The target is a Uma2 family endonuclease from Acidobacteriota. Its site combines loops with parts of strands and a helix, and the binder is a nanobody (VHH) that meets it through CDR and framework residues.

Target sequence: MATATPLPISVSEYLHTSYRPDCDYVDGIIEERNLGELDHAAMQGALMQWFSQHAREWGIHVYPEIRVQVSSTRFRIADICLVSRQAPREQIIQTPPVAVIEILSPEDRRPRYAQRLDDYRHMGVKHIWVIDPATRKGFDCSSRDWIETSHFVVSGSPVHLDLAALFAAIDEDHAR

Starting nanobody: EVQLVESGGGLVQAGGSLRLSCVASGIDISDDTMAWYRQPPGNERDWVATITTRSINYADSVKGRFTVSRDNAKNTLYLQMNSLEPEDTATYYCWDNDAQIWGQGTLVTVSS

Here is the predicted structure of the unmutated complex.
Amino acid sequence: MATATPLPISVSEYLHTSYRPDCDYVDGIIEERNLGELDHAAMQGALMQWFSQHAREWGIHVYPEIRVQVSSTRFRIADICLVSRQAPREQIIQTPPVAVIEILSPEDRRPRYAQRLDDYRHMGVKHIWVIDPATRKGFDCSSRDWIETSHFVVSGSPVHLDLAALFAAIDEDHAR
Amino acid sequence: EVQLVESGGGLVQAGGSLRLSCVASGIDISDDTMAWYRQPPGNERDWVATITTRSINYADSVKGRFTVSRDNAKNTLYLQMNSLEPEDTATYYCWDNDAQIWGQGTLVTVSS
């Protein structure tokens, strides 16, 4: 009798298999991602534009949709990673990025999403930011609490993000 | 001056062991996320292991053979490498993720 539980997939098999769209991997289980919608895509584009124009000055690279190995047996596809220019160049991010930015979709479920954020914390990511395009709210999730904020900073660094300015840019772009 | 200095590399026969040290000066590494990387000859720098305050994670190729530890009193990160294989031949680098600095590397050569 087949069960609802899928058979485990090895790390090696996961890394050598193409998934469309890219998938998370959690202890032998492939976790599919929801299809992107306009609000998610617009936010991701705006974040890329904002950070890219400052990236050299701020000493970072900004990467969208990048695979992060959060533990020996867990991989997450981050919406945006900010990576120091001093850090190793890696095809899969294996040492904590400066910041991870996640953009909520309508179908994200809090318990499973909490584990995703906890994986980044356990990996050692110091700045974990979550943006909800539907409510236009932002949250600093670097601790286990979701601390609502409209201003994100990387401590000891010029890297920052003003959420109101970000949404204003999106609105301006969409108005014409 | 903030520095990481690796040592302990050398020539070893396959199946042998080595212990690498990474001594930090100018910073306290006790609570830092630290990592080991290696660069095989003619290849890109590969991740080996990461240690945080909460966890230690290893590349699949070294899991079970390599162990990361730190000695806070000596401000030193260690990599214990057992059951060495010729494929482990590389220059090994220490990385402090919090300070965003590299060590200068120590060469490990594993002969068959």

All structures and outcomes here are computed predictions, untested by experiment. Numbering runs sequentially along each chain rather than by an antibody scheme, and mutations are always in the binder.

## Design 1: D31Y/R54K

Problem: D31 in CDR1 grazes target K126. R54 in CDR2 rests against target H122, near the like-charged target R144. Can D31Y/R54K be regarded as beneficial for engaging the target?

Solution: No, it is predicted to be detrimental. No reliable pose emerges, so contacts cannot show which mutation is responsible. The starting nanobody remains the running best.

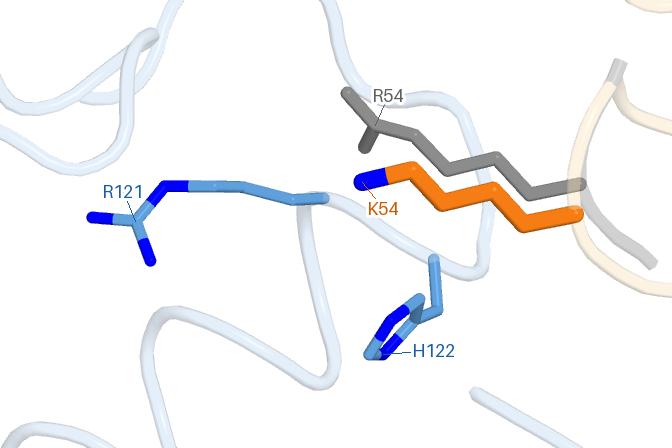
R54K beside target R121 and H122, with the old side chain gray, the new one orange and target residues blue. In every panel, a dashed line is a polar contact in that particular model; the text counts only contacts that most of the models share.

## Design 2: R54K

Problem: R54, lying against target H122, now changes alone. Is the binder improved by R54K?

Solution: It appears not; predicted binding is about the same. Lysine keeps the H122 contact, suggesting that either long, basic side chain serves and that D31Y was the likelier liability before. The mutation is not kept.

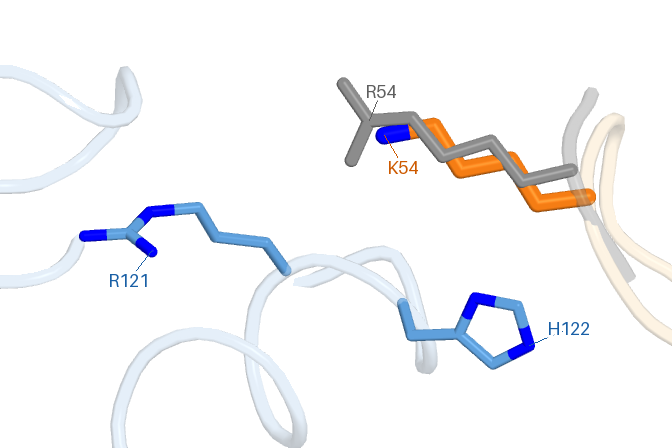
R54K with target R121 and H122.

## Design 3: T52N

Problem: T52 in CDR2 only brushes target H122, M123 and G124. Would the binder bind better or worse after T52N?

Solution: Better, by prediction. N52 hydrogen-bonds to the backbone of target H122 and M123, while binder S55 loses its bond to H122. The longer amide probably reaches this helix end more easily than threonine. This becomes the running best.

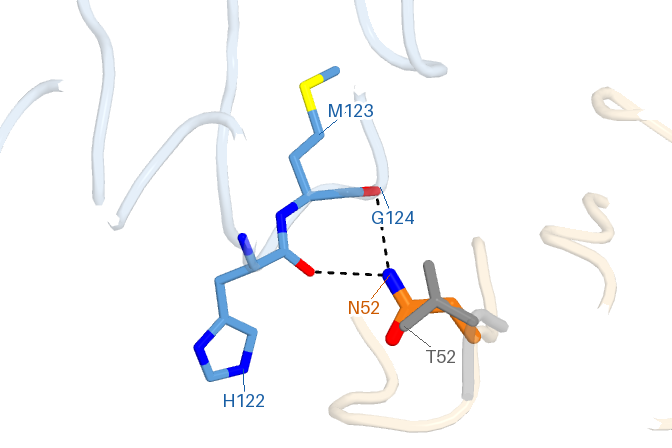
T52N with target H122, M123 and G124.

## Design 4: T50I

Problem: T50 in CDR2 lightly touches target Q94 and T95. What is the binding outcome of T50I?

Solution: A predicted reduction. I50 packs against target P96, and target T95 gains packing from binder N97 but loses it from binder Y37. In this setting, the extra bulk may unsettle neighboring contacts. The mutation is dropped.

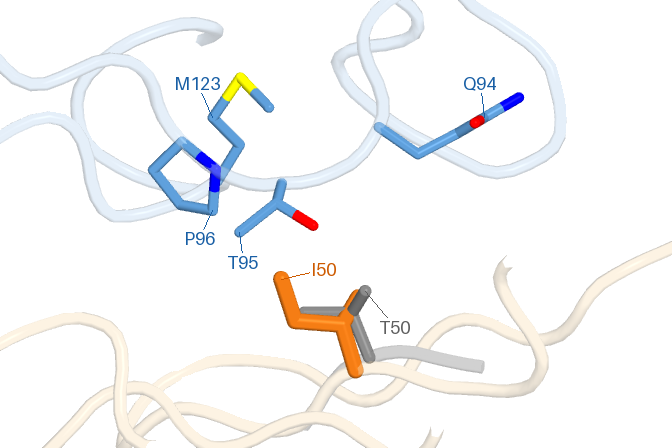
T50I with target Q94, T95, P96 and M123.

## Design 5: T50S/R54L/N57I/N97L

Problem: In CDR2, T50 grazes target Q94 and T95, R54 contacts target R121 and H122, and N57 hydrogen-bonds to target S72. N97 in CDR3 bonds to the backbone of target P96. Can T50S/R54L/N57I/N97L be regarded as beneficial?

Solution: No, it is predicted to be highly detrimental and is discarded. The binder cannot be placed with confidence. Replacing three hydrogen-bonding side chains with hydrocarbons is a plausible cause, though no single mutation can be blamed.

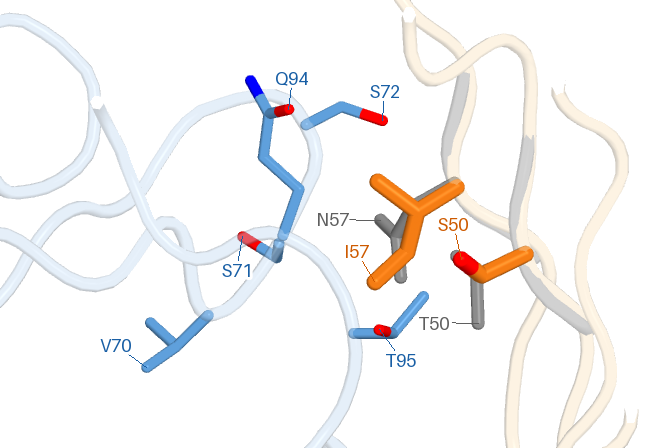
N57I and T50S overlaid on the earlier design's pose, with target S71, S72, Q94 and T95.

## Design 6: Y58R

Problem: Y58 in CDR2 hydrogen-bonds through its backbone to target S72. Is the binder improved by Y58R?

Solution: It appears not; modelled binding hardly changes. R58 only skims S72. The side chain may matter little because the original contact comes from the main chain. Y58 stays.

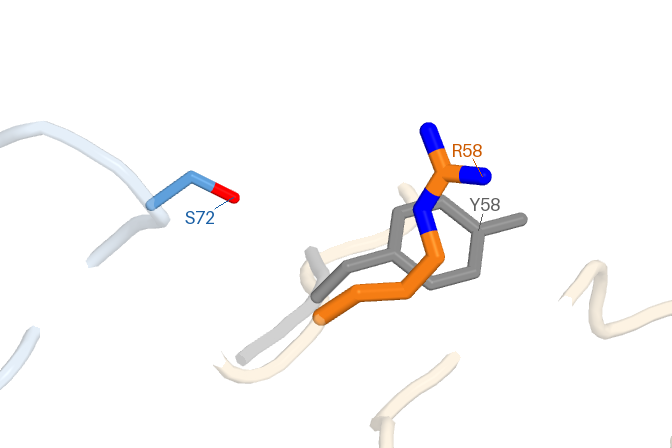
Y58R with target S72.

## Design 7: N97H

Problem: N97 in CDR3 lies against target P96 and hydrogen-bonds to its backbone. Would the binder bind better or worse after N97H?

Solution: Far worse, according to the prediction, with no dependable pose. Histidine can form hydrogen bonds too, but its larger ring probably cannot match asparagine's fit. N97 stays.

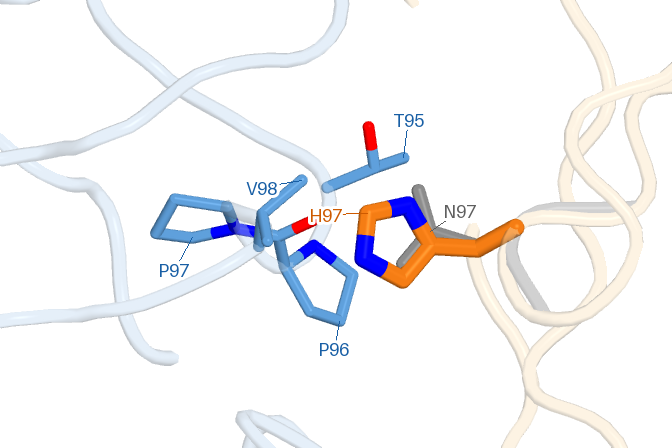
N97H overlaid on the earlier design's pose, with target T95, P96, P97 and V98.

## Design 8: D98Y

Problem: D98 in CDR3 forms a salt bridge with target K126. What is the binding outcome of D98Y?

Solution: A large predicted reduction, and the pose becomes uncertain. Tyrosine removes the negative charge and adds a bulky ring, either of which could hurt. It is rejected.

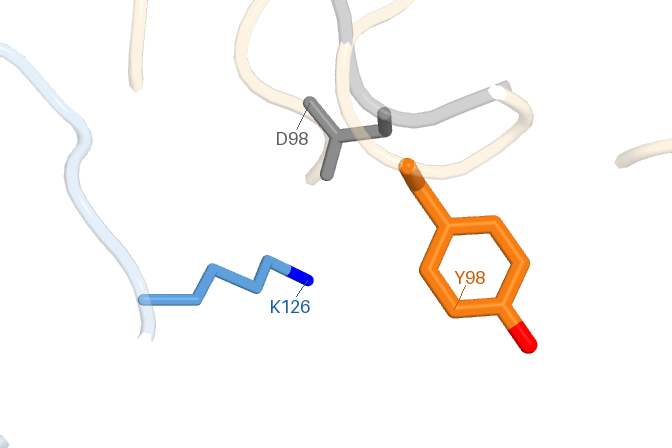
D98Y with target K126.

## Design 9: D98N

Problem: The same aspartate, paired with target K126, now becomes a neutral amide of similar size. Can D98N be regarded as beneficial?

Solution: No, it is computed to be detrimental, though less so than tyrosine. N98 makes only faint contact with K126. With shape nearly preserved, the loss suggests that charge itself matters. D98 stays.

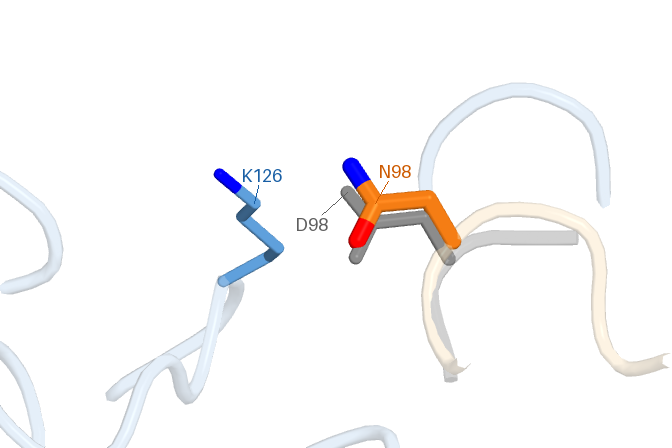
D98N with target K126.

## Design 10: R54K/N57R

Problem: R54 touches target H122 and bonds to the backbone of target R121. N57 lies against target S71 and S72, hydrogen-bonding to the latter. Is the binder improved by R54K/N57R?

Solution: It appears so in the prediction, and this becomes the running best. K54 keeps the H122 contact. R57 still packs against S71 and S72, but now bonds to the backbone and side chain of target Q94. Binder N97 replaces Y37 in bonding to target T95, and binder Y58 loses its bond to S72. Since R54K alone was neutral earlier, arginine's reach at 57 is the likelier explanation, though it is not tested alone.

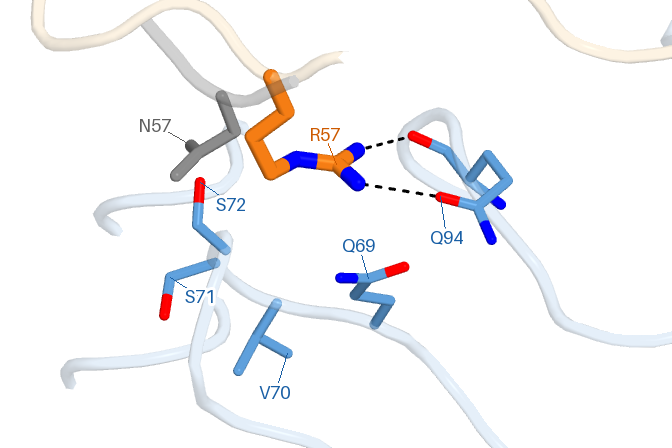
N57R with target Q69, S71, S72 and Q94.

## Design 11: T50I/S55G/I56T/Q100E

Problem: In CDR2, T50 brushes target Q94 and T95, S55 has no lasting contact, and I56 grazes target S72. Q100 in CDR3 hydrogen-bonds to target S84. What is the binding outcome of T50I/S55G/I56T/Q100E?

Solution: A predicted improvement, and all four mutations join the running best. I50 packs against target T95, E100 adds packing to the S84 bond, and binder R57 gains a bond to the backbone of target Q69. G55 and T56 make no stable contact. Credit cannot be divided, but T50I hurt on its own earlier, so its effect may depend on its neighbors.

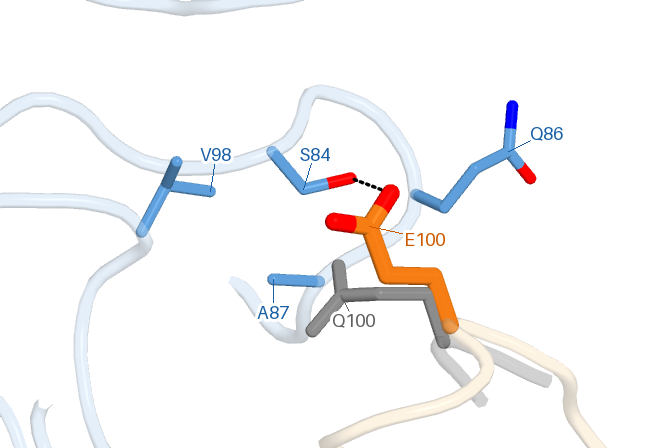
Q100E with target S84, Q86, A87 and V98.

## Design 12: T33W/N97S

Problem: T33 in CDR1 and N97 both rest on target P96, and N97 also bonds to its backbone. Can T33W/N97S be regarded as beneficial?

Solution: No, it is predicted to be detrimental and is dropped. W33 spreads across target Q94, T95 and P96, but S97 scarcely reaches T95 and P96. Binder I50 loses its T95 packing, and binder N52 its bond to target H122. The broader tryptophan contact apparently fails to offset these losses.

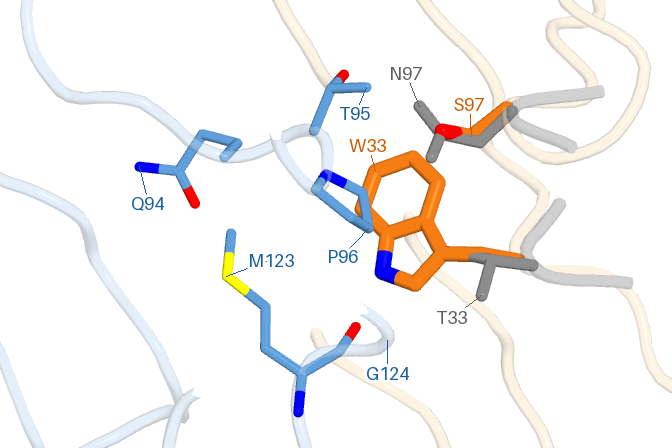
T33W and N97S with target Q94, T95, P96, M123 and G124.

## Design 13: N52V/R57N

Problem: N52 bonds to the backbone of target H122 and M123, and R57 to that of target Q69 and Q94. Is the binder improved by N52V/R57N?

Solution: It appears not; predicted binding worsens greatly, leaving no trustworthy pose. Valine's side chain cannot hydrogen-bond and asparagine lacks arginine's reach, so two CDR2 anchors are probably weakened together. Neither mutation is kept.

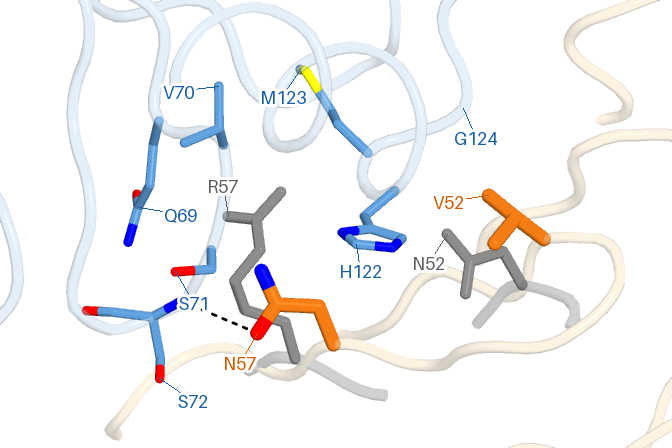
R57N and N52V with target Q69, S71, S72, H122 and M123.

## Design 14: A99S

Problem: A99 in CDR3 has no persistent contact with the target. Would the binder bind better or worse after A99S?

Solution: Neither; binding is expected to be similar. S99 also makes no lasting contact, so its hydroxyl presumably finds no partner on the target. A99 stays.

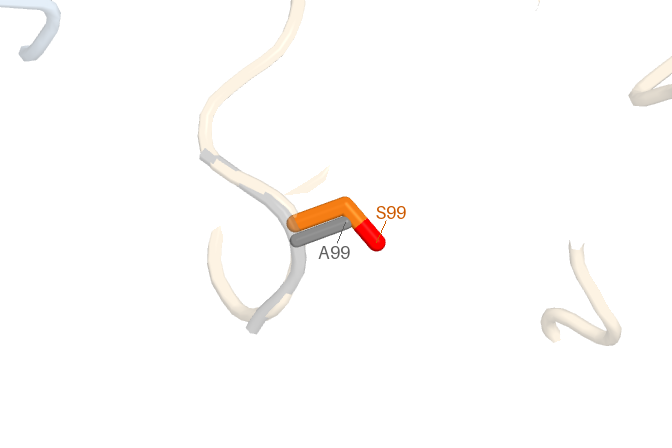
A99S, with no target residue close enough to be drawn.

## Design 15: I50Y/R57G/N97H/E100D

Problem: I50 packs against target T95, while R57 bonds to target Q69 and Q94, N97 to target P96, and E100 to target S84. What is the binding outcome of I50Y/R57G/N97H/E100D?

Solution: A large predicted reduction, with no reliable pose to inspect. N97H was very damaging alone and may be enough to explain it, while the other effects cannot be separated. The running best is unchanged.

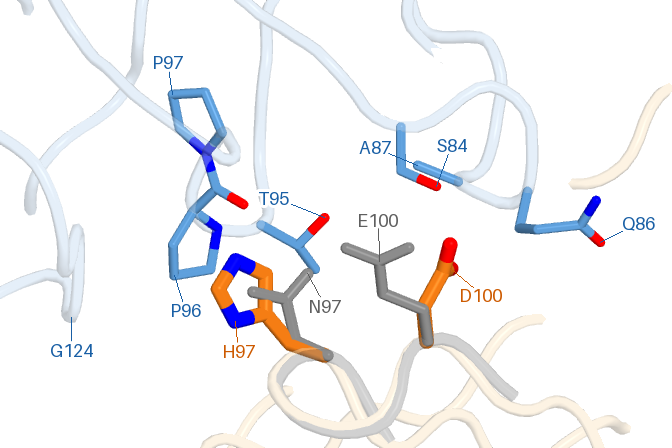
N97H and E100D overlaid on the earlier design's pose, with target S84, Q86, T95 and P96.

## What the target wants from a binder

The overall best is design 11, carrying T50I/T52N/R54K/S55G/I56T/N57R/Q100E. It is predicted to bind far better than the starting nanobody, with a confidently modelled interface.

Final sequence: EVQLVESGGGLVQAGGSLRLSCVASGIDISDDTMAWYRQPPGNERDWVAIINTKGTRYADSVKGRFTVSRDNAKNTLYLQMNSLEPEDTATYYCWDNDAEIWGQGTLVTVSS

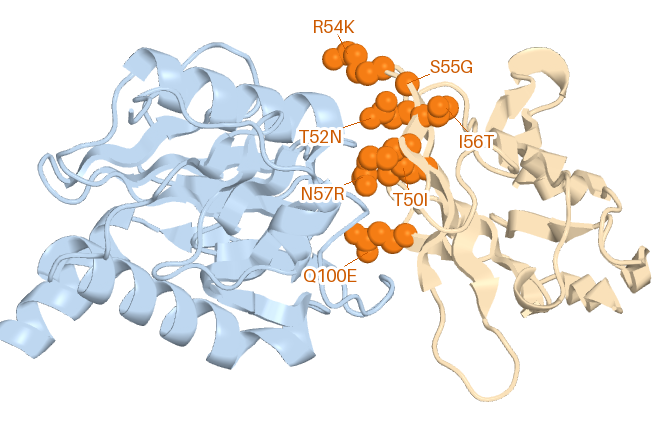
The final complex, with the target pale blue, the binder pale orange and side chains that differ from the start as orange spheres.

The predictions favor polar side chains that reach the target's backbone: asparagine at binder position 52 for target H122 and M123, arginine at 57 for target Q69 and Q94, and asparagine at 97 for target P96. They also favor a negatively charged aspartate at 98, opposite target K126.

Packing surrounds these anchors. The binder's aromatic Y37, W95 and W102 gather around target P88, and W47 meets target Q94, although none of these is varied. Binder T33 and I50 cover target P96 and T95, lysine or arginine at 54 suits target H122, and E100 engages target S84. The mutations tried at 58 and 99 matter little.

The predictions argue against removing the charge at 98, placing histidine at 97, or exchanging several hydrogen-bonding anchors for hydrophobic or shorter residues. Added bulk at 31, 33 or 50 calls for caution, and isoleucine at 50 is favored only alongside other mutations.